The target is the bacterial damage-inducible protein DinB: MTLPDLLDAWRTNNAVNLRLLGLCPDVAFELKPGKGKTIRSNWVHIVGVRRSHLEESFRREAAAIPKLDWKMASREEIRSALEVSCELSCLLFEKLDAKPTRWTAAKFFGYSVAHEAHHRSQIKVALRLGGAELSDEEMFSLWNWPKL

The starting binder is an 89-residue miniprotein: GPKAFFEKNGKKVVQRAKDFVGDPDVETIAEVFAVNYMRQLAEDSPDYNEDARLQAPADEEEFQKYYAEALPILQEAEKSGELEKLLNQ

The predicted pose of the binder on its target:
């Protein structure tokens, strides 16, 4: 997988995040997938894990990611943090591509996408259990990656 | 404190430096140490929340404080051969 193709896929993964965020009504942000994090806290966690990995070698750049309050973060704050952290994560993918460690760029990409897909699944379950289940059309839109 | 944190977590800190920086020097390991120590302090707070831990402070002054405490610990570990052992684990 070339670095440009990896970065395109990473940005597409983030476009899925942004689309799902837009599909979460404001009133739903407190919903939980049973036992677990609220929808709001799942979004905050996705950004926080991105920040955590960046702080190891891009500490000053990671400081540009908006700080999110897991109790109070708004949709607009979360959207902005997802956008900023997505672009900054490209620095880490570029670094690992240029000088692989135990983490190749491809392995870290797969790990990162899998982690975020896990949290998107928790969000979708919370929406369903809280009476705000995505329609078939809305669900399909998250999977139409060639159009994202 | 920082010395006790190194005794407990030095292997993890060095491995994270190797994983995300690659071929780290003492100063780089001290930076990674300081970041991870600040996360531990957040974890130990009475108001701990997992996402609070991941919202590491952007405060440059706090980072510089813990970097200054970490650096001599790592320099001594380098001098004693302990750092080389951790790097070759």
């Amino acid at each position: 997988m070339t670095l440009p193709d990896l970065l395109d896929a990473w940005r597409t993964n983030n476009a899925v995040n942004l689309r799902l965020l837009g599909l979460c009504p404001d009133v739903a942000f407190e919903l939980k997938p049973g036992k677990g994090k609220t929808i709001r806290s799942n979004w905050v966690h996705i950004v926080g894990v991105r920040r955590s990995h960046l702080e190891e070698s891009f500490r000053r750049e990671a400081a540009a990611i908006p700080k999110l309050d897991w109790k109070m973060a708004s949709r607009e704050e979360i959207r902005s943090a997802l956008e900023v952290s997505c672009e900054l994560s490209c620095l880490l993918f570029e670094k690992l591509d240029a000088k692989p460690t135990r983490w190749t760029a491809a392995k870290f990409f797969g790990y990162s996408v899998a982690h975020e897909a896990h949290h998107r699944s928790q969000i979708k379950v919370a929406l369903r259990l809280g009476g705000a289940e995505l329609s078939d059309e809305e669900m399909f839109s998250l999977w139409n990656w060639p159009k994202l | 404190g920082p010395k006790a944190f190194f005794e407990k977590n030095g292997k993890k800190v060095v491995q994270r430096a190797k994983d995300f920086v690659g071929d780290p020097d003492v100063e780089t390991i001290a930076e990674v140490f300081a970041v991870n120590y600040m996360r531990q302090l957040a974890e130990d707070s009475p108001d701990y929340n997992e996402d609070a831990r991941l919202q590491a402070p952007a405060d440059e002054e706090e980072f510089q404080k813990y970097y200054a405490e970490a650096l001599p610990i790592l320099q001594e570990a380098e001098k004693s051969g302990e750092l080389e052992k951790l790097l070759n684990q």

The site centers on a target helix bearing H45, S52, E55 and E56, flanked by loops carrying W70 and R102. Binder helices 1 and 2 meet around the target's E56, helix 3 reaches toward H45, and helix 4 lies by R59. Every structure and every effect on binding here comes from computation, not experiment.

## V32N

Binder V32, in helix 2, rests against the target's E56. True or false: with V32N, predicted binding falls below that of the starting design. False; it improves. Asparagine keeps the packing and adds a hydrogen bond to the E56 backbone, which probably explains the gain. This mutant becomes the running best.

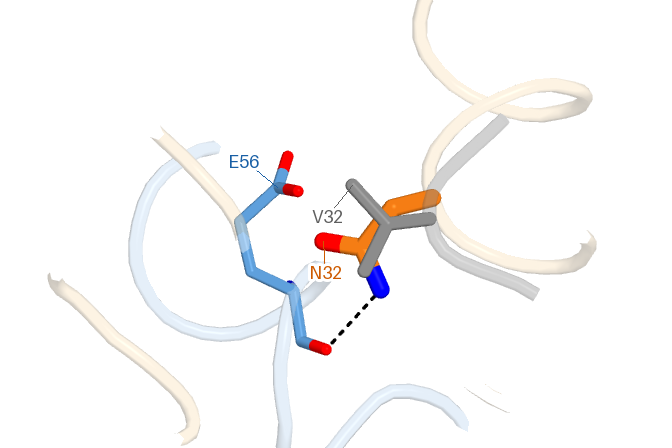
V32N beside target E56, with the old side chain gray, the new one orange and target residues blue. Each close-up shows one of several predicted models, with close polar atoms joined by dashes; the text counts only contacts that most of the models share.

## N36D

One turn along, binder N36 now only grazes the target's E56. Does N36D strengthen or weaken the modelled complex? It weakens it. Aspartate puts a negative charge next to a glutamate, so repulsion is the likely cause.

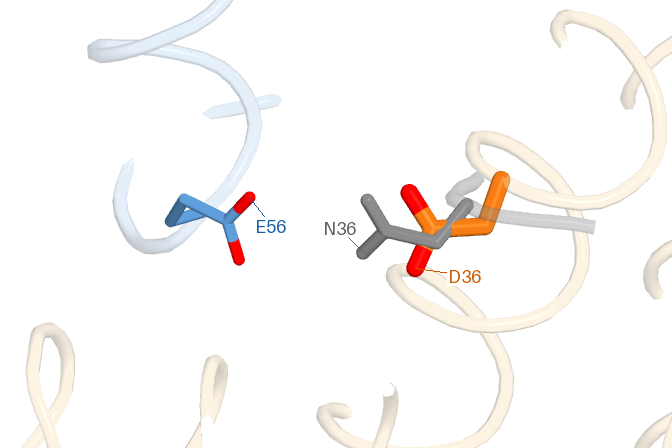
N36D beside target E56.

## N49L

Binder N49, in a loop, packs against the target's W70 and hydrogen-bonds to it. Tell me whether N49L affects binding. It seems to: predicted binding weakens sharply, and the binder finds no reliable placement. Leucine is similar in size but cannot make that bond, suggesting that the amide matters.

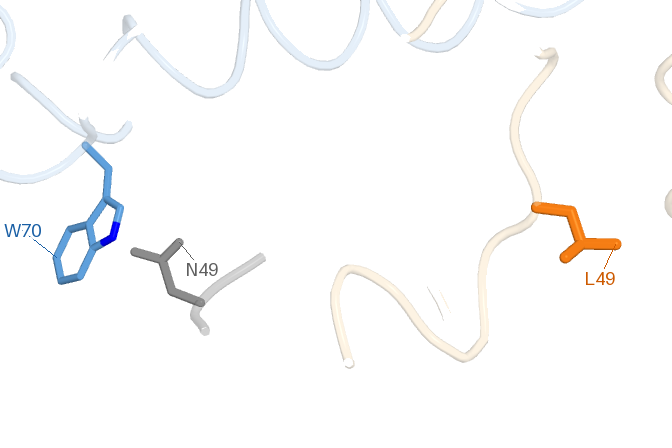
N49L near target W70, overlaid on the earlier design's pose.

## Q55P

Binder Q55, in helix 3, lies against target K67 and L68 and hydrogen-bonds to the L68 backbone. What does Q55P do to predicted binding? It weakens it greatly. Proline merely brushes K67, and binder R39 loses its hold on target S52. Proline cannot donate a hydrogen bond and may also distort the helix.

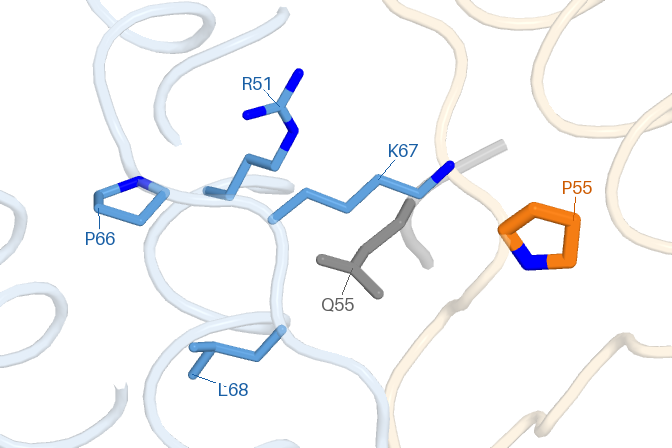
Q55P with target R51, P66, K67 and L68.

## D23G

Binder D23, in the loop after helix 1, just skims the target's K99. Does D23G weaken or strengthen predicted binding? It weakens it. Glycine makes no lasting contact, and binder F20 and V21 slip from target S57. Perhaps the loop becomes too flexible to hold its neighbors.

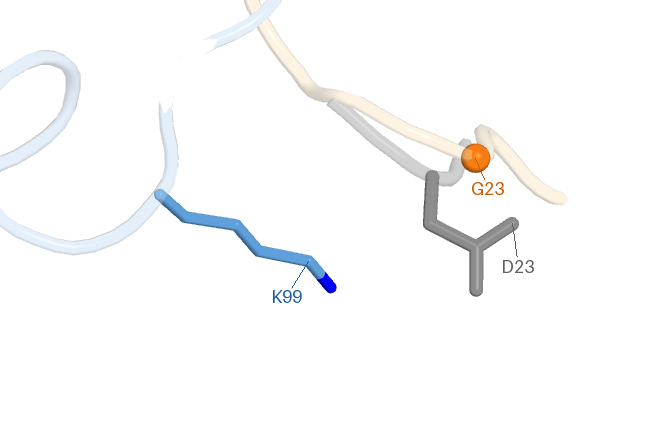
D23G near target K99.

## R16F, D19L, R39K and P57L

Binder R16 and R39 both engage target S52 and E56, R39 and P57 meet E55, and D19 pairs with R102. Is binding lost with R16F, D19L, R39K and P57L together? Yes, it is predicted to decline steeply, leaving no dependable pose. Removing charged partners is a plausible cause, but no single mutation can be blamed.

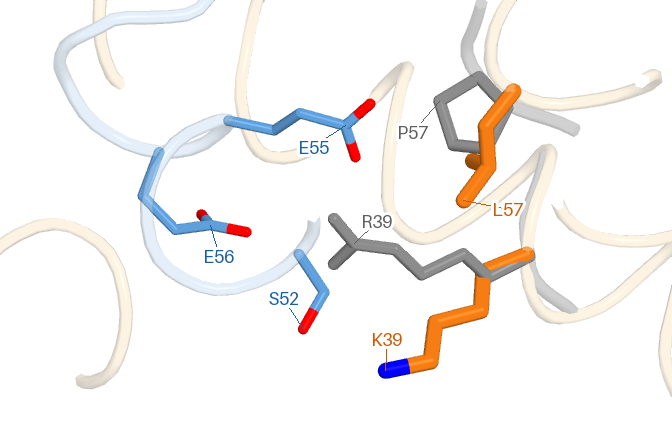
R39K and P57L with target S52, E55 and E56, overlaid on the earlier design's pose.

## F63Q

Binder F63, in helix 4, leans on the target's R59. True or false: with F63Q, predicted binding falls below that of the running best. True. Glutamine still packs there and even hydrogen-bonds to R59, whose salt bridge shifts from binder E60 to E31. An aromatic face may suit this arginine better than an amide does.

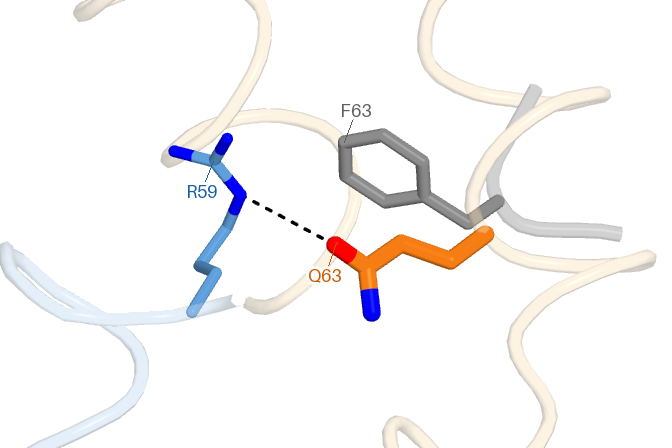
F63Q beside target R59.

## N36H

Back to binder N36 and its faint contact with target E56. Does N36H strengthen or weaken the modelled complex? It strengthens it. Histidine hydrogen-bonds to E56, probably offering a better-placed donor without the negative charge of aspartate. N36H joins V32N in the running best.

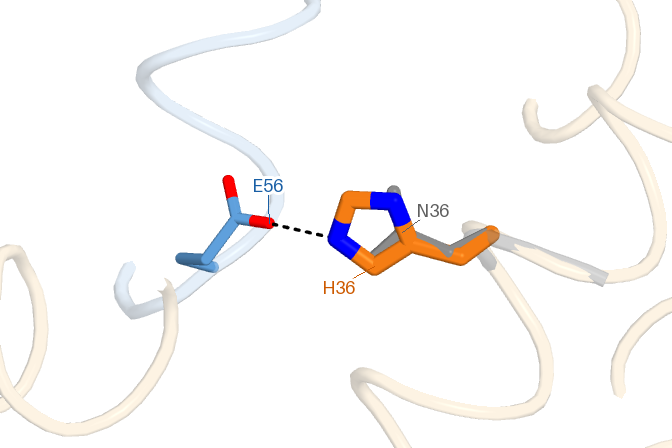
N36H beside target E56.

## D19Y, T28L, R39I and F63M

Binder D19 pairs with target R102, T28 grazes E56, R39 holds S52 and E55, and F63 rests on R59. Tell me whether D19Y, T28L, R39I and F63M together affect binding. They seem to: predicted binding is far weaker, and the placement uncertain. Losing the charges at 19 and 39 could explain it, though the mutations cannot be separated.

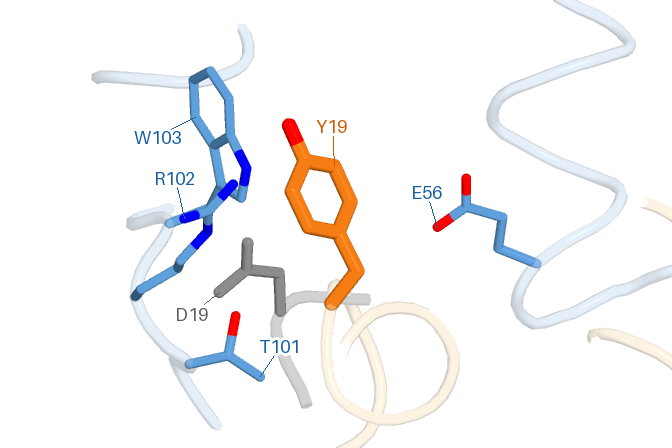
D19Y with target E56, T101, R102 and W103.

## Q64D

Binder Q64, in helix 4, hardly reaches the target's R59. What does Q64D do to predicted binding? It weakens it. The shorter aspartate makes no consistent contact, despite the nearby positive charge. So small a change in contacts leaves the decline unexplained.

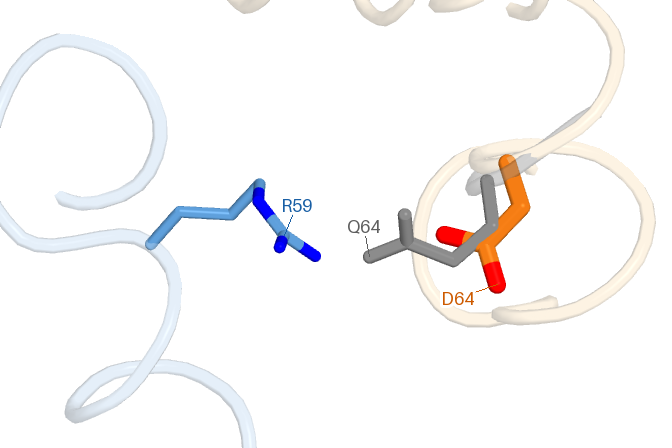
Q64D near target R59.

## T28H

Binder T28, in helix 2, sits at the fringe of target E56. Does T28H weaken or strengthen predicted binding? Neither; it is about steady. Histidine bonds to the E56 backbone and packs against S57, but binder N32 stops packing on E56 and V21 loses its bond to target K95. Gains and losses may cancel, and the running best keeps T28.

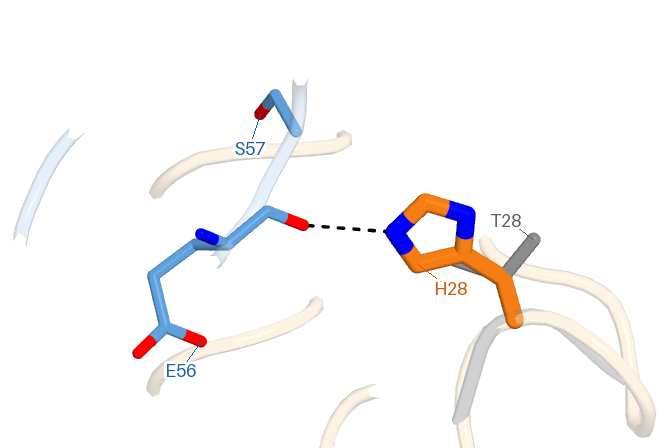
T28H with target E56 and S57.

## H36K, N49F, E50A and D51S

Binder H36 bonds to target E56 and N49 to W70, while E50 and D51 pair with K37 and touch H45. D51 also bonds to S41. Is binding lost with H36K, N49F, E50A and D51S? Yes, predicted binding drops heavily, and no clear pose emerges. Stripping the acids from K37 may contribute, but replacing N49 with leucine was very costly by itself.

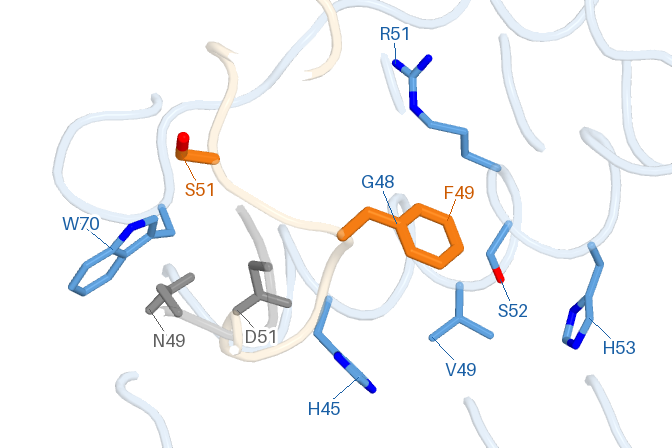
D51S and N49F with target H45, S52, W70 and neighbors, overlaid on the earlier design's pose.

## E31D, R39M, N49K and E60L

Binder E31 brushes target R59 and E60 forms a salt bridge with it; R39 holds S52 and E55, and N49 holds W70. True or false: with E31D, R39M, N49K and E60L, predicted binding falls below that of the running best. True, and by a wide margin, with no trustworthy placement. Several polar contacts are disturbed at once, so the cause stays unresolved.

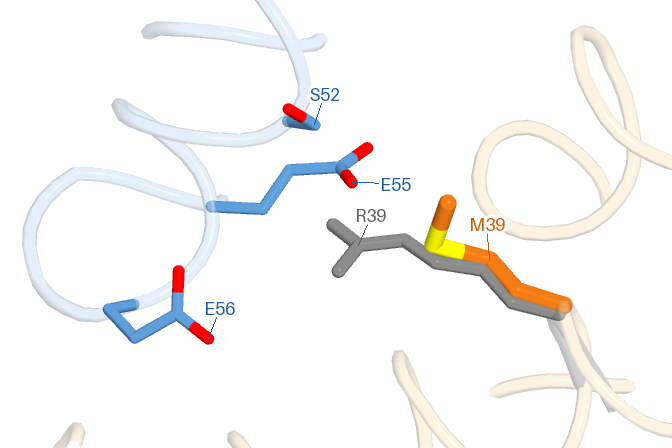
R39M with target S52, E55 and E56, overlaid on the earlier design's pose.

## D19N

Binder D19, in helix 1, forms a salt bridge with target R102, packs against W103 and bonds to T101 through the backbone. Does D19N strengthen or weaken the modelled complex? It weakens it greatly. Asparagine keeps the T101 bond, but offers R102 only a hydrogen bond and leaves W103. Since the shape barely changes, the charge appears essential, which fits the mutants carrying leucine or tyrosine here.

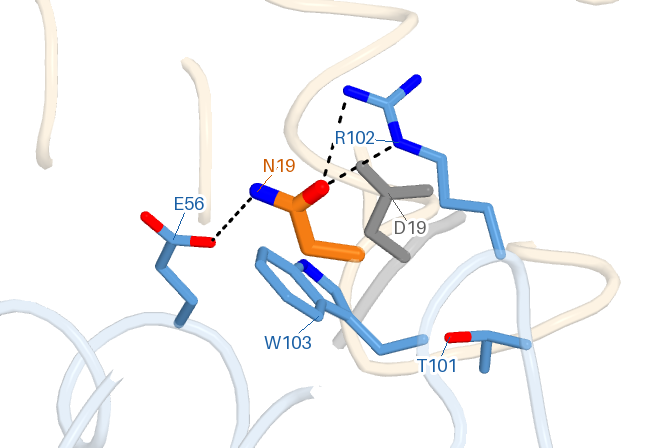
D19N with target E56, T101, R102 and W103.

## R39Q

Binder R39, in helix 2, packs against target S52, bonds to its backbone and forms a salt bridge with E55. Tell me whether R39Q affects binding. It seems to: predicted binding weakens severely. Glutamine manages a hydrogen bond to E55 but loses S52. This acidic patch probably needs arginine's charge, reach and branched donors together, consistent with the earlier mutants carrying lysine, isoleucine or methionine.

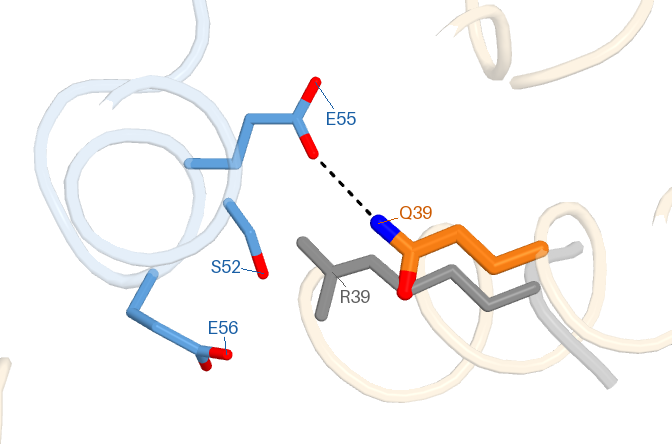
R39Q with target S52, E55 and E56.

## G10K, A17M, V21G and A58Q

Binder G10 and A17, in helix 1, make no regular contact with the target. Loop residue V21 touches target E56, S57 and K95, and A58, in helix 3, touches K67. What do G10K, A17M, V21G and A58Q do to predicted binding? They strengthen it, and all are carried forward.

Q58 keeps the K67 contact and adds packing and a hydrogen bond with target R51. G21 retains only the backbone bond to K95, which now also pairs with binder D23. M17 grazes E56, and K10 stays clear. The new polar contacts may explain the gain, but no mutation is tested alone.

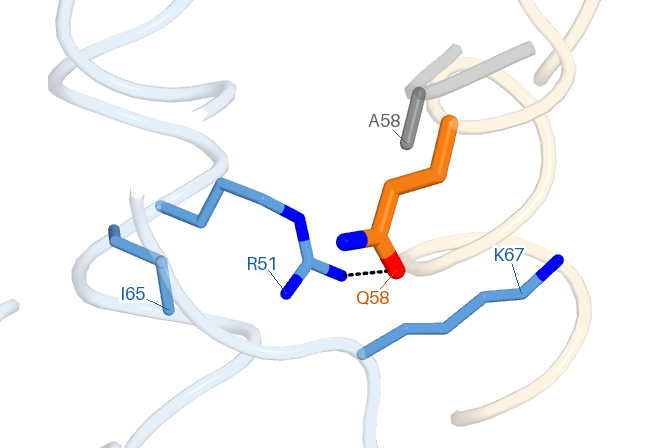
A58Q with target R51, I65 and K67.

## What the target wants

The best design overall carries G10K, A17M, V21G, V32N, N36H and A58Q. It is predicted to bind far better than the start, with a confidently modelled interface.

Its sequence is: GPKAFFEKNKKKVVQRMKDFGGDPDVETIAENFAVHYMRQLAEDSPDYNEDARLQAPQDEEEFQKYYAEALPILQEAEKSGELEKLLNQ

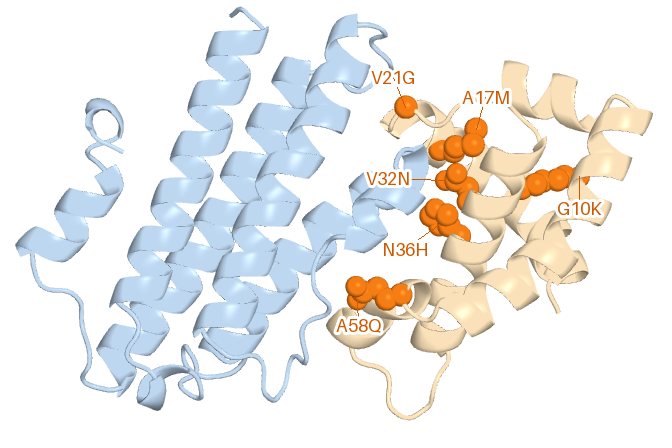
The final complex, with the target pale blue, the binder pale orange and side chains that differ from the start as orange spheres.

The predictions favor an acid at binder position 19 against target R102, arginine at 39 against S52 and E55, and asparagine at 49 beside W70. Around target E56, they favor the hydrogen-bond donors N32 and H36. They also favor glutamine at 55 for the L68 backbone and an aromatic ring at 63 against R59.

Other contacts are less directly tested. Binder F20 nestles among target H53, W103 and F108, R16 pairs with E56, E50 and D51 with K37, and E60 with R59, while Q58 reaches R51.

The predictions argue against an acid at 36, leucine at 49, proline at 55, glycine at 23 and aspartate at 64. They also warn against trading the charges at 19 and 39 for neutral amides, even when a hydrogen bond remains.